An isoleucine, set in a strand close to an arginine, lay under the binder's first helix at this site on a bacterial mannose-1-phosphate guanylyltransferase 1. The binder was a 75-residue miniprotein. All structures and effects on binding described here were computed, and none was measured.

Target sequence: MREPVQRVAKPWGHELLIAHTESYVGKILVIEPGEALSLQLHRVKDETFHVVRGEIELVVEEEGVLVAQPLRPGESYRVPAGTRHRMIAGPEGCELFEVSTPHLEDVVRLEDRYGRS

Starting design: QRIRIRFPREDFEGLSDAQDFALDFVFYVYANGGDYSREEIRRRAARVGLDDPDEAVAAVEEREEKFERRLRAAQ

Folding the sequences together gives this model.
């Protein structure tokens, strides 16, 4: 079954929604050089990011603290539900695969506060 | 080449809009190697619709101090 790809514009670049079923969601995030996603969490959505191109600085909650660390092409990071996280693209931008549970509307309002698009 | 930098949760919780902007801005500078120009801070604050660009500058300068402290501790 051929599925249309939805392009969603974002202040930091765009997303491509490439898969959405009852069991999973797949997205490509294209983040422009030096742009960032706001700090956010999801109540039930469990997701994994995989870096395809470029580098990111990942800020993520681990054991009650926020840890900033780089993620490079070929590396993945799982963000369980309830985990605060954000991503900052490096000087060449980045492309990420995001795979997740199918909870498209599960976003805590920190991103909505700054979601002016 | 980049190091792991630890921040207590209080550094990222309960933030006002200006403080949340400041957090984004300092990580942007860290990731891209730029400077903390007050002019650039005001420009970006205005672009995202903050009411008071001077408040944004103050928030960034305060956050920069915390960030530098955490960065030194990680090195």
């Amino acid at each position: 079954m051929r599925e249309p790809v939805q392009r969603v514009a974002k202040p930091w670049g765009h997303e491509l929604l490439i898969a959405h079923t009852e069991s999973y969601v797949g997205k490509i995030l294209v983040i422009e050089p030096g742009e960032a996603l706001s700090l956010q969490l999801h109540r039930v959505k469990d997701e994994t990011f995989h870096v395809v191109r470029g580098e990111i600085e990942l800020v993520v909650e681990e054991e009650g603290v926020l840890v900033a660390q780089p993620l490079r092409p070929g590396e993945s990071y799982r963000v369980p539900a309830g985990t605060r996280h954000r991503m900052i693209a490096g000087p060449e931008g980045c492309e990420l695969f995001e795979v997740s549970t199918p909870h498209l509307e599960d976003v805590v309002r920190l991103e909505d506060r700054y979601g002016r698009s | 080449q980049r190091i792991r930098i630890r921040f207590p949760r209080e550094d990222f919780e309960g933030l006002s809009d200006a403080q949340d902007f400041a957090l984004d801005f300092v990580f942007y500078v860290y990731a891209n190697g730029g400077d903390y120009s007050r002019e650039e801070i005001r420009r970006r604050a205005a672009r995202v619709g903050l009411d008071d660009p001077d408040e944004a500058v103050a928030a960034v300068e305060e956050r920069e101090e915390k960030f530098e402290r955490r960065l030194r501790a990680a090195q």

In the starting model, binder A31 and F27 rested on that isoleucine, target I88. Binder I5 and F7 formed backbone hydrogen bonds with target A68 and L66, pairing strand with strand, and salt bridges lined the edges. Each variant was compared with the parent, the best design up to that point. Mutations always refer to the binder.

## Variant 1: F12->L

F12->L was predicted to be harmful. The loop phenylalanine had rested against target L66, and with the smaller leucine no reliable binding pose emerged. The starting design remained the parent.

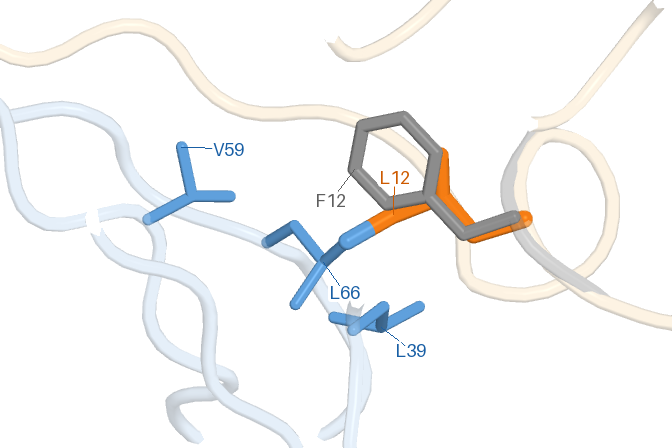
F12->L near target L39, V59 and L66, with the old side chain gray, the new one orange and target residues blue. These views use one predicted model apiece and draw its polar contacts as dashes; only those that persist from model to model count as bonds in the text.

## Variant 2: A31->M

A31->M was predicted to be very helpful, and this variant became the parent. Alanine in the first helix had reached only target I88, whereas methionine lay across target E55, I56, E57, A89 and G90. Its long, flexible side chain probably covered surface that a methyl group left open.

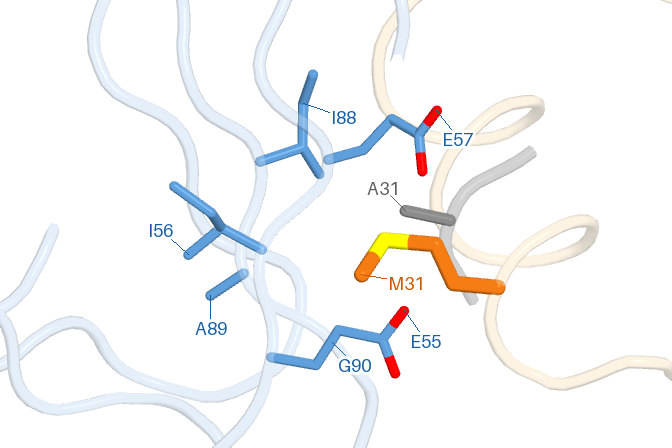
A31->M with target E55, I56, E57, I88, A89 and G90.

## Variant 3: F12->L

On the new parent, F12->L was again predicted to be harmful and was dropped. Phenylalanine had spanned target V59 and L66, while leucine held only L66. The reduced nonpolar coverage may have mattered in this background.

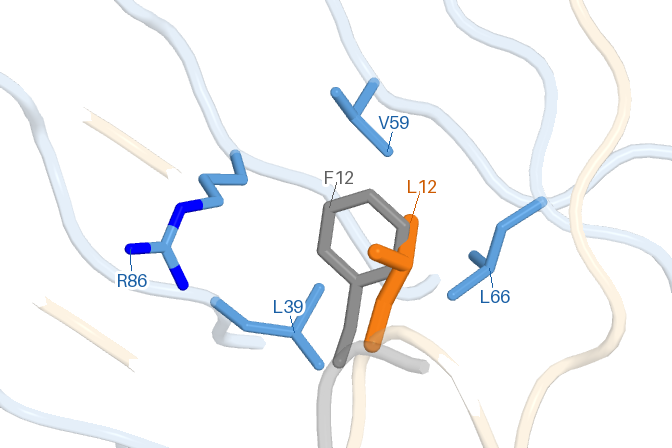
F12->L beside target L39, V59 and L66.

## Variant 4: D24->V

The prediction for D24->V was strongly helpful, making it the next parent. The helix aspartate had formed salt bridges with target R86 and R113. Valine gave these up and nestled against target A36. Charged groups are costly to strip of water, so a nonpolar contact plausibly suited this spot better.

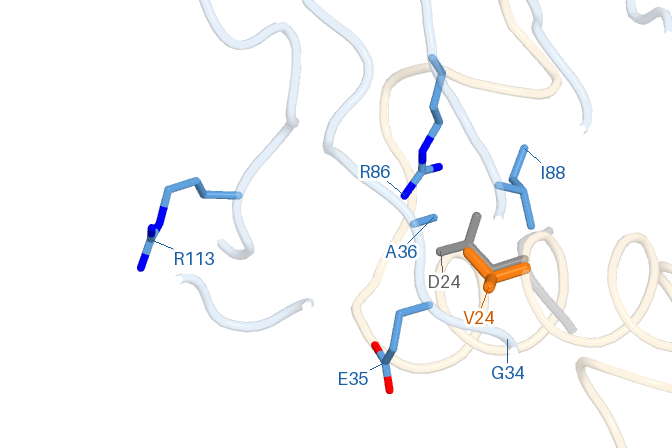
D24->V among target A36, R86 and R113.

## Variant 5: S16->T

S16->T was predicted to be very harmful and was discarded. The loop serine had only grazed target Y114, yet the threonine variant had no dependable pose. So faint a contact did not explain the loss.

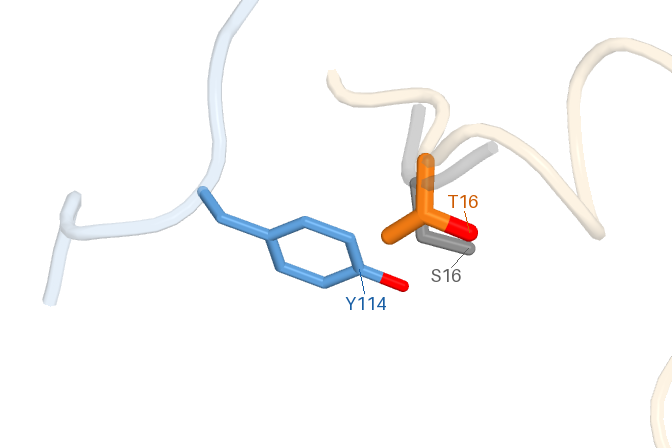
S16->T near target Y114, with the variant laid onto the parent's pose.

## Variant 6: I3->F/I5->L/V24->I/F27->Y

Together, I3->F/I5->L/V24->I/F27->Y were predicted to be very harmful, so the parent stayed. Binder F3 remained peripheral, L5 kept the strand pairing, and I24 touched target R113 as well as A36. Binder Y27 still met target E57, A68 and I88. Its hydroxyl may have been unwelcome there, but these largely unchanged contacts singled out no mutation.

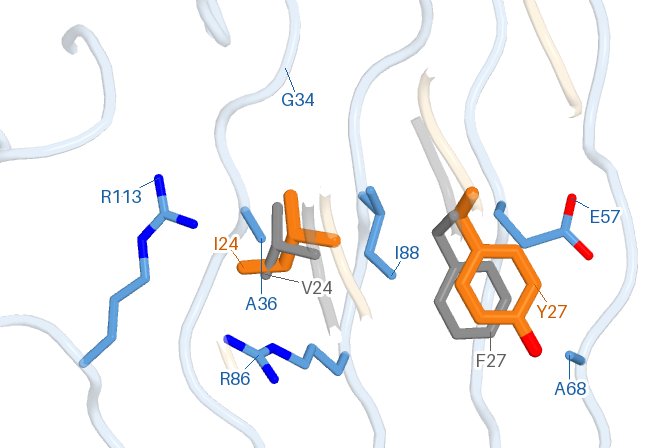
F27->Y and V24->I with target A36, E57, A68, I88 and R113.

## Variant 7: Y28->S/Y30->V/N32->M/E55->K

Y28->S/Y30->V/N32->M/E55->K was rejected, with a large harmful effect predicted. No convincing pose remained. Binder Y28 had covered target G34, G90 and P91, and binder N32 had also touched that proline, while binder Y30 and E55 had little or no contact. Glycines leave flat backbone exposed for a ring to lie on, so removing Y28 was a plausible but unisolated cause.

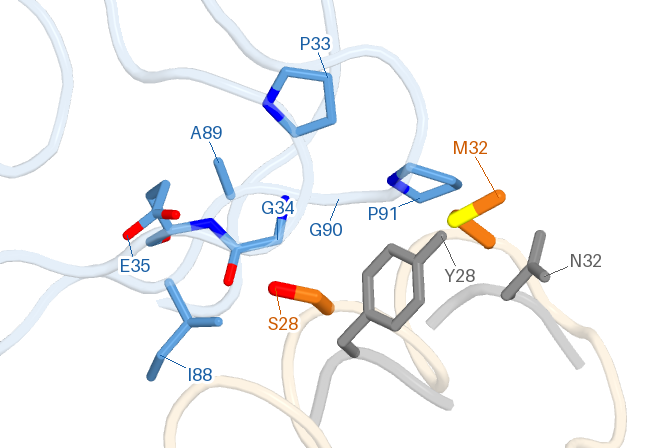
Y28->S and N32->M near target G34, G90 and P91, laid onto the parent's pose.

## Variant 8: R9->I

R9->I was predicted to be very harmful and was not kept. The loop arginine had formed a salt bridge with target E61 and leaned on target R84 despite their like charges. Isoleucine left the pose uncertain, perhaps because this particular parent depended on that bridge.

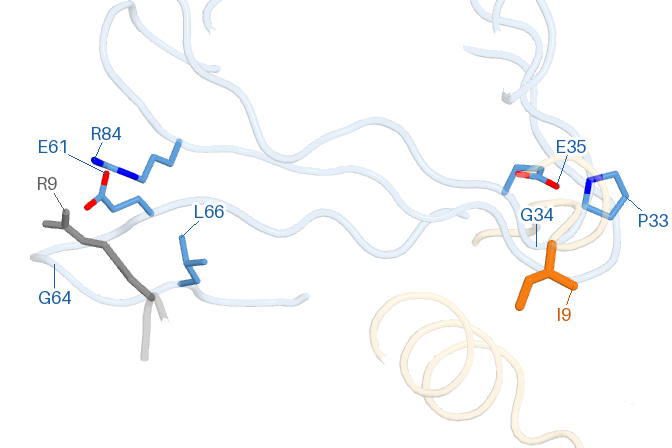
R9->I near target E61, L66 and R84, laid onto the parent's pose.

## Variant 9: F7->Y

Adding a hydroxyl through F7->Y was predicted to be harmful, leaving the parent unchanged. Both strand residues made a backbone hydrogen bond to target L66 and lay against target A68. The contacts did not account for the difference, though the hydroxyl may have lacked a partner.

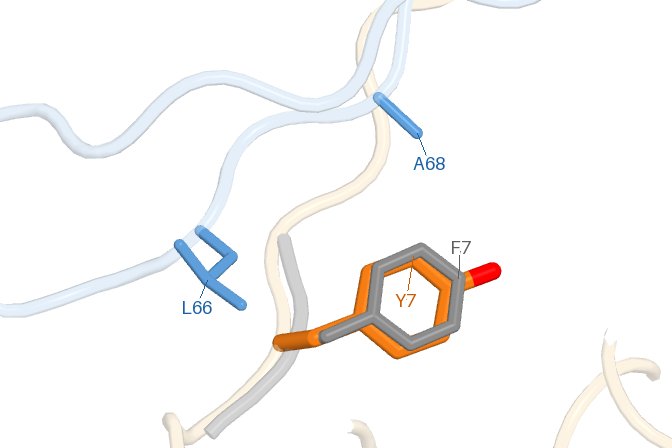
F7->Y beside target L66 and A68.

## Variant 10: R2->Q

R2->Q was predicted to be harmless but no improvement, and was not adopted. Near the binder's N-terminus, arginine had paired with target E75 while sitting close to the like charge of target R72. Glutamine shed both interactions, stayed against target P70 and hydrogen-bonded to its backbone, apparently an even trade.

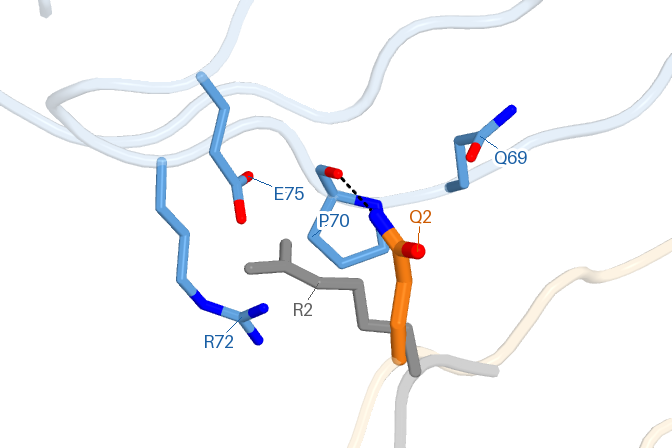
R2->Q with target P70, R72 and E75.

## Variant 11: I3->P/F12->L/D17->P/V29->A

The combination I3->P/F12->L/D17->P/V29->A was predicted to be helpful and became the parent. Binder P17 gained a contact with target R116, and proline often suits the start of a helix. Binder P3 only brushed the target, A29 stayed clear, and L12 kept target L66 but lost V59. Binder R2 switched from target E75 to E55 and E57. No single mutation could be credited, and F12->L may simply have been tolerated in this company.

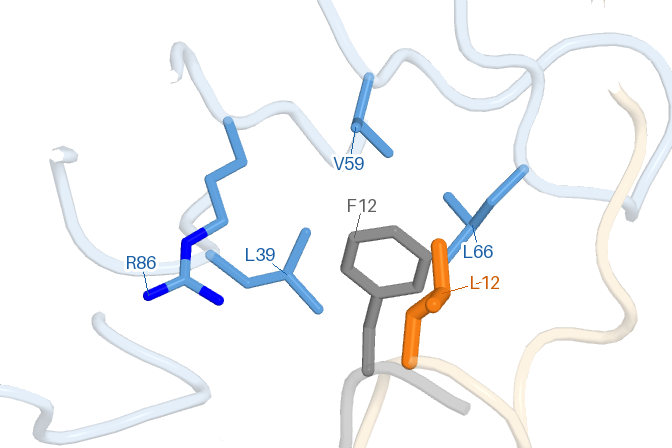
F12->L, one mutation of this variant, near target L39, V59 and L66.

## Variant 12: R9->I

This time R9->I was predicted to be harmless, though without a gain the parent was retained. Isoleucine lost the bridge to target E61 but lay against target G64, V65, L66 and R84, with no charge repulsion. The same mutation thus fared differently on different parents, suggesting that this interface relied less on the bridge.

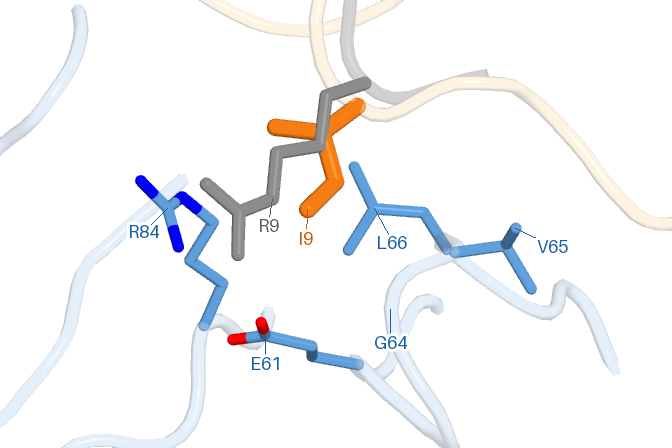
R9->I with target E61, G64, V65, L66 and R84.

## Variant 13: R4->Y/I5->V/L15->Q/F27->I

For R4->Y/I5->V/L15->Q/F27->I, the prediction was severely harmful, and the variant was set aside. It had no trustworthy pose. Binder R4 had bridged to target E62 and hydrogen-bonded to Q69, while binder F27 had covered target E57, A68 and I88. Losing either could have mattered, as could changing the paired strand at binder I5 or the noncontacting L15.

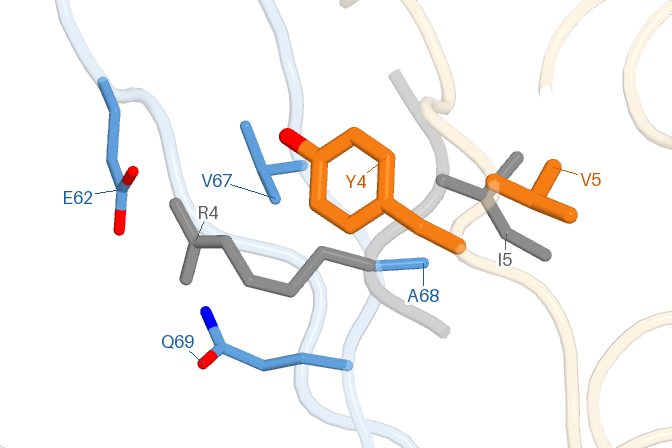
R4->Y and I5->V near target E62, V67, A68 and Q69, laid onto the parent's pose.

## Variant 14: R63->A

R63->A was predicted to be harmless, with no advantage over the parent, which stayed. Neither side chain made steady contact with the target from the third helix, consistent with the neutral result.

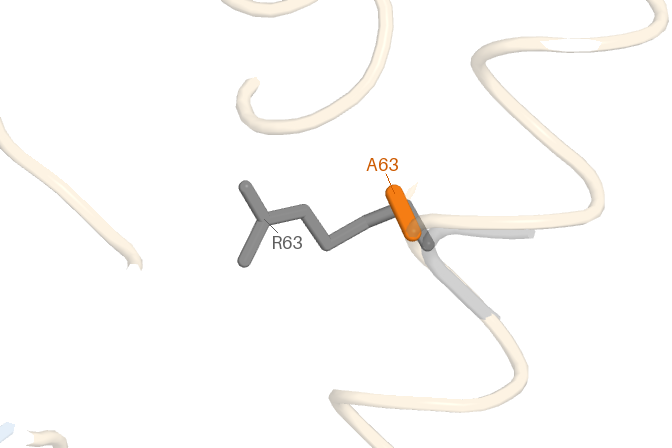
R63->A, with no target residue close enough to be drawn.

## Variant 15: R4->V/I5->Q/M31->I/N32->Q

R4->V/I5->Q/M31->I/N32->Q was predicted to be highly harmful and was not carried forward. Binder V4 lost the salt bridge to target E62 and the hydrogen bond to Q69. The branched binder I31 traded target E57, I88 and A89 for E55 and P91. Binder Q5 and Q32 preserved the earlier contacts, making positions 4 and 31 the likelier suspects, though neither was isolated.

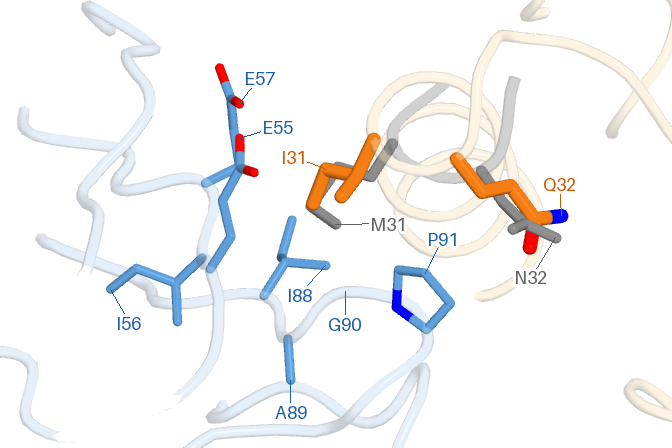
M31->I and N32->Q with target E55, E57, I88, A89 and P91.

## Variant 16: R9->K

The conservative R9->K was predicted to be harmless and did not displace the parent. Lysine preserved the bridge to target E61, the contact with L66 and the nearness to positively charged R84, so little changed chemically.

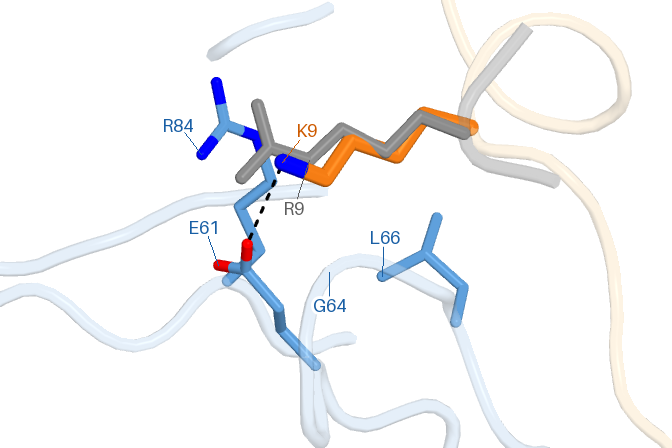
R9->K with target E61, G64, L66 and R84.

## The resulting design

The best design was variant 11, carrying I3->P/F12->L/D17->P/D24->V/V29->A/A31->M. It had a confidently modelled interface and was predicted to bind far better than the start.

Final design: QRPRIRFPREDLEGLSPAQDFALVFVFYAYMNGGDYSREEIRRRAARVGLDDPDEAVAAVEEREEKFERRLRAAQ

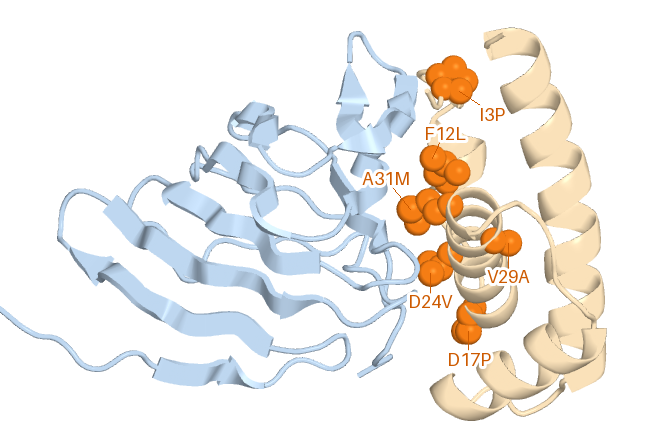
The final complex, with the target pale blue, the binder pale orange and side chains that differ from the start as orange spheres.

## What the predictions favored

The clearest preferences lay on the binder's first helix: a long, flexible methionine at 31, reaching across target I56, E57 and I88 to G90, and a small nonpolar valine at 24, against target A36. Binder F27 and Y28 supplied aromatic cover nearby, although they were only mutated in groups.

Binder I5 and F7 paired with the target's strand, and phenylalanine was preferred over tyrosine at 7. Binder R4 anchored that edge to target E62, while binder D20 paired with target R86 and R113. Position 2 accepted glutamine, and position 9 accepted lysine or isoleucine in the final background.

The predictions argued against aspartate at 24, threonine at 16, F12->L on its own, and the combinations that replaced R4, F27, Y28 or M31. Overall they favored close-fitting nonpolar side chains along the helix, with strand pairing beside it and charged partners around the rim.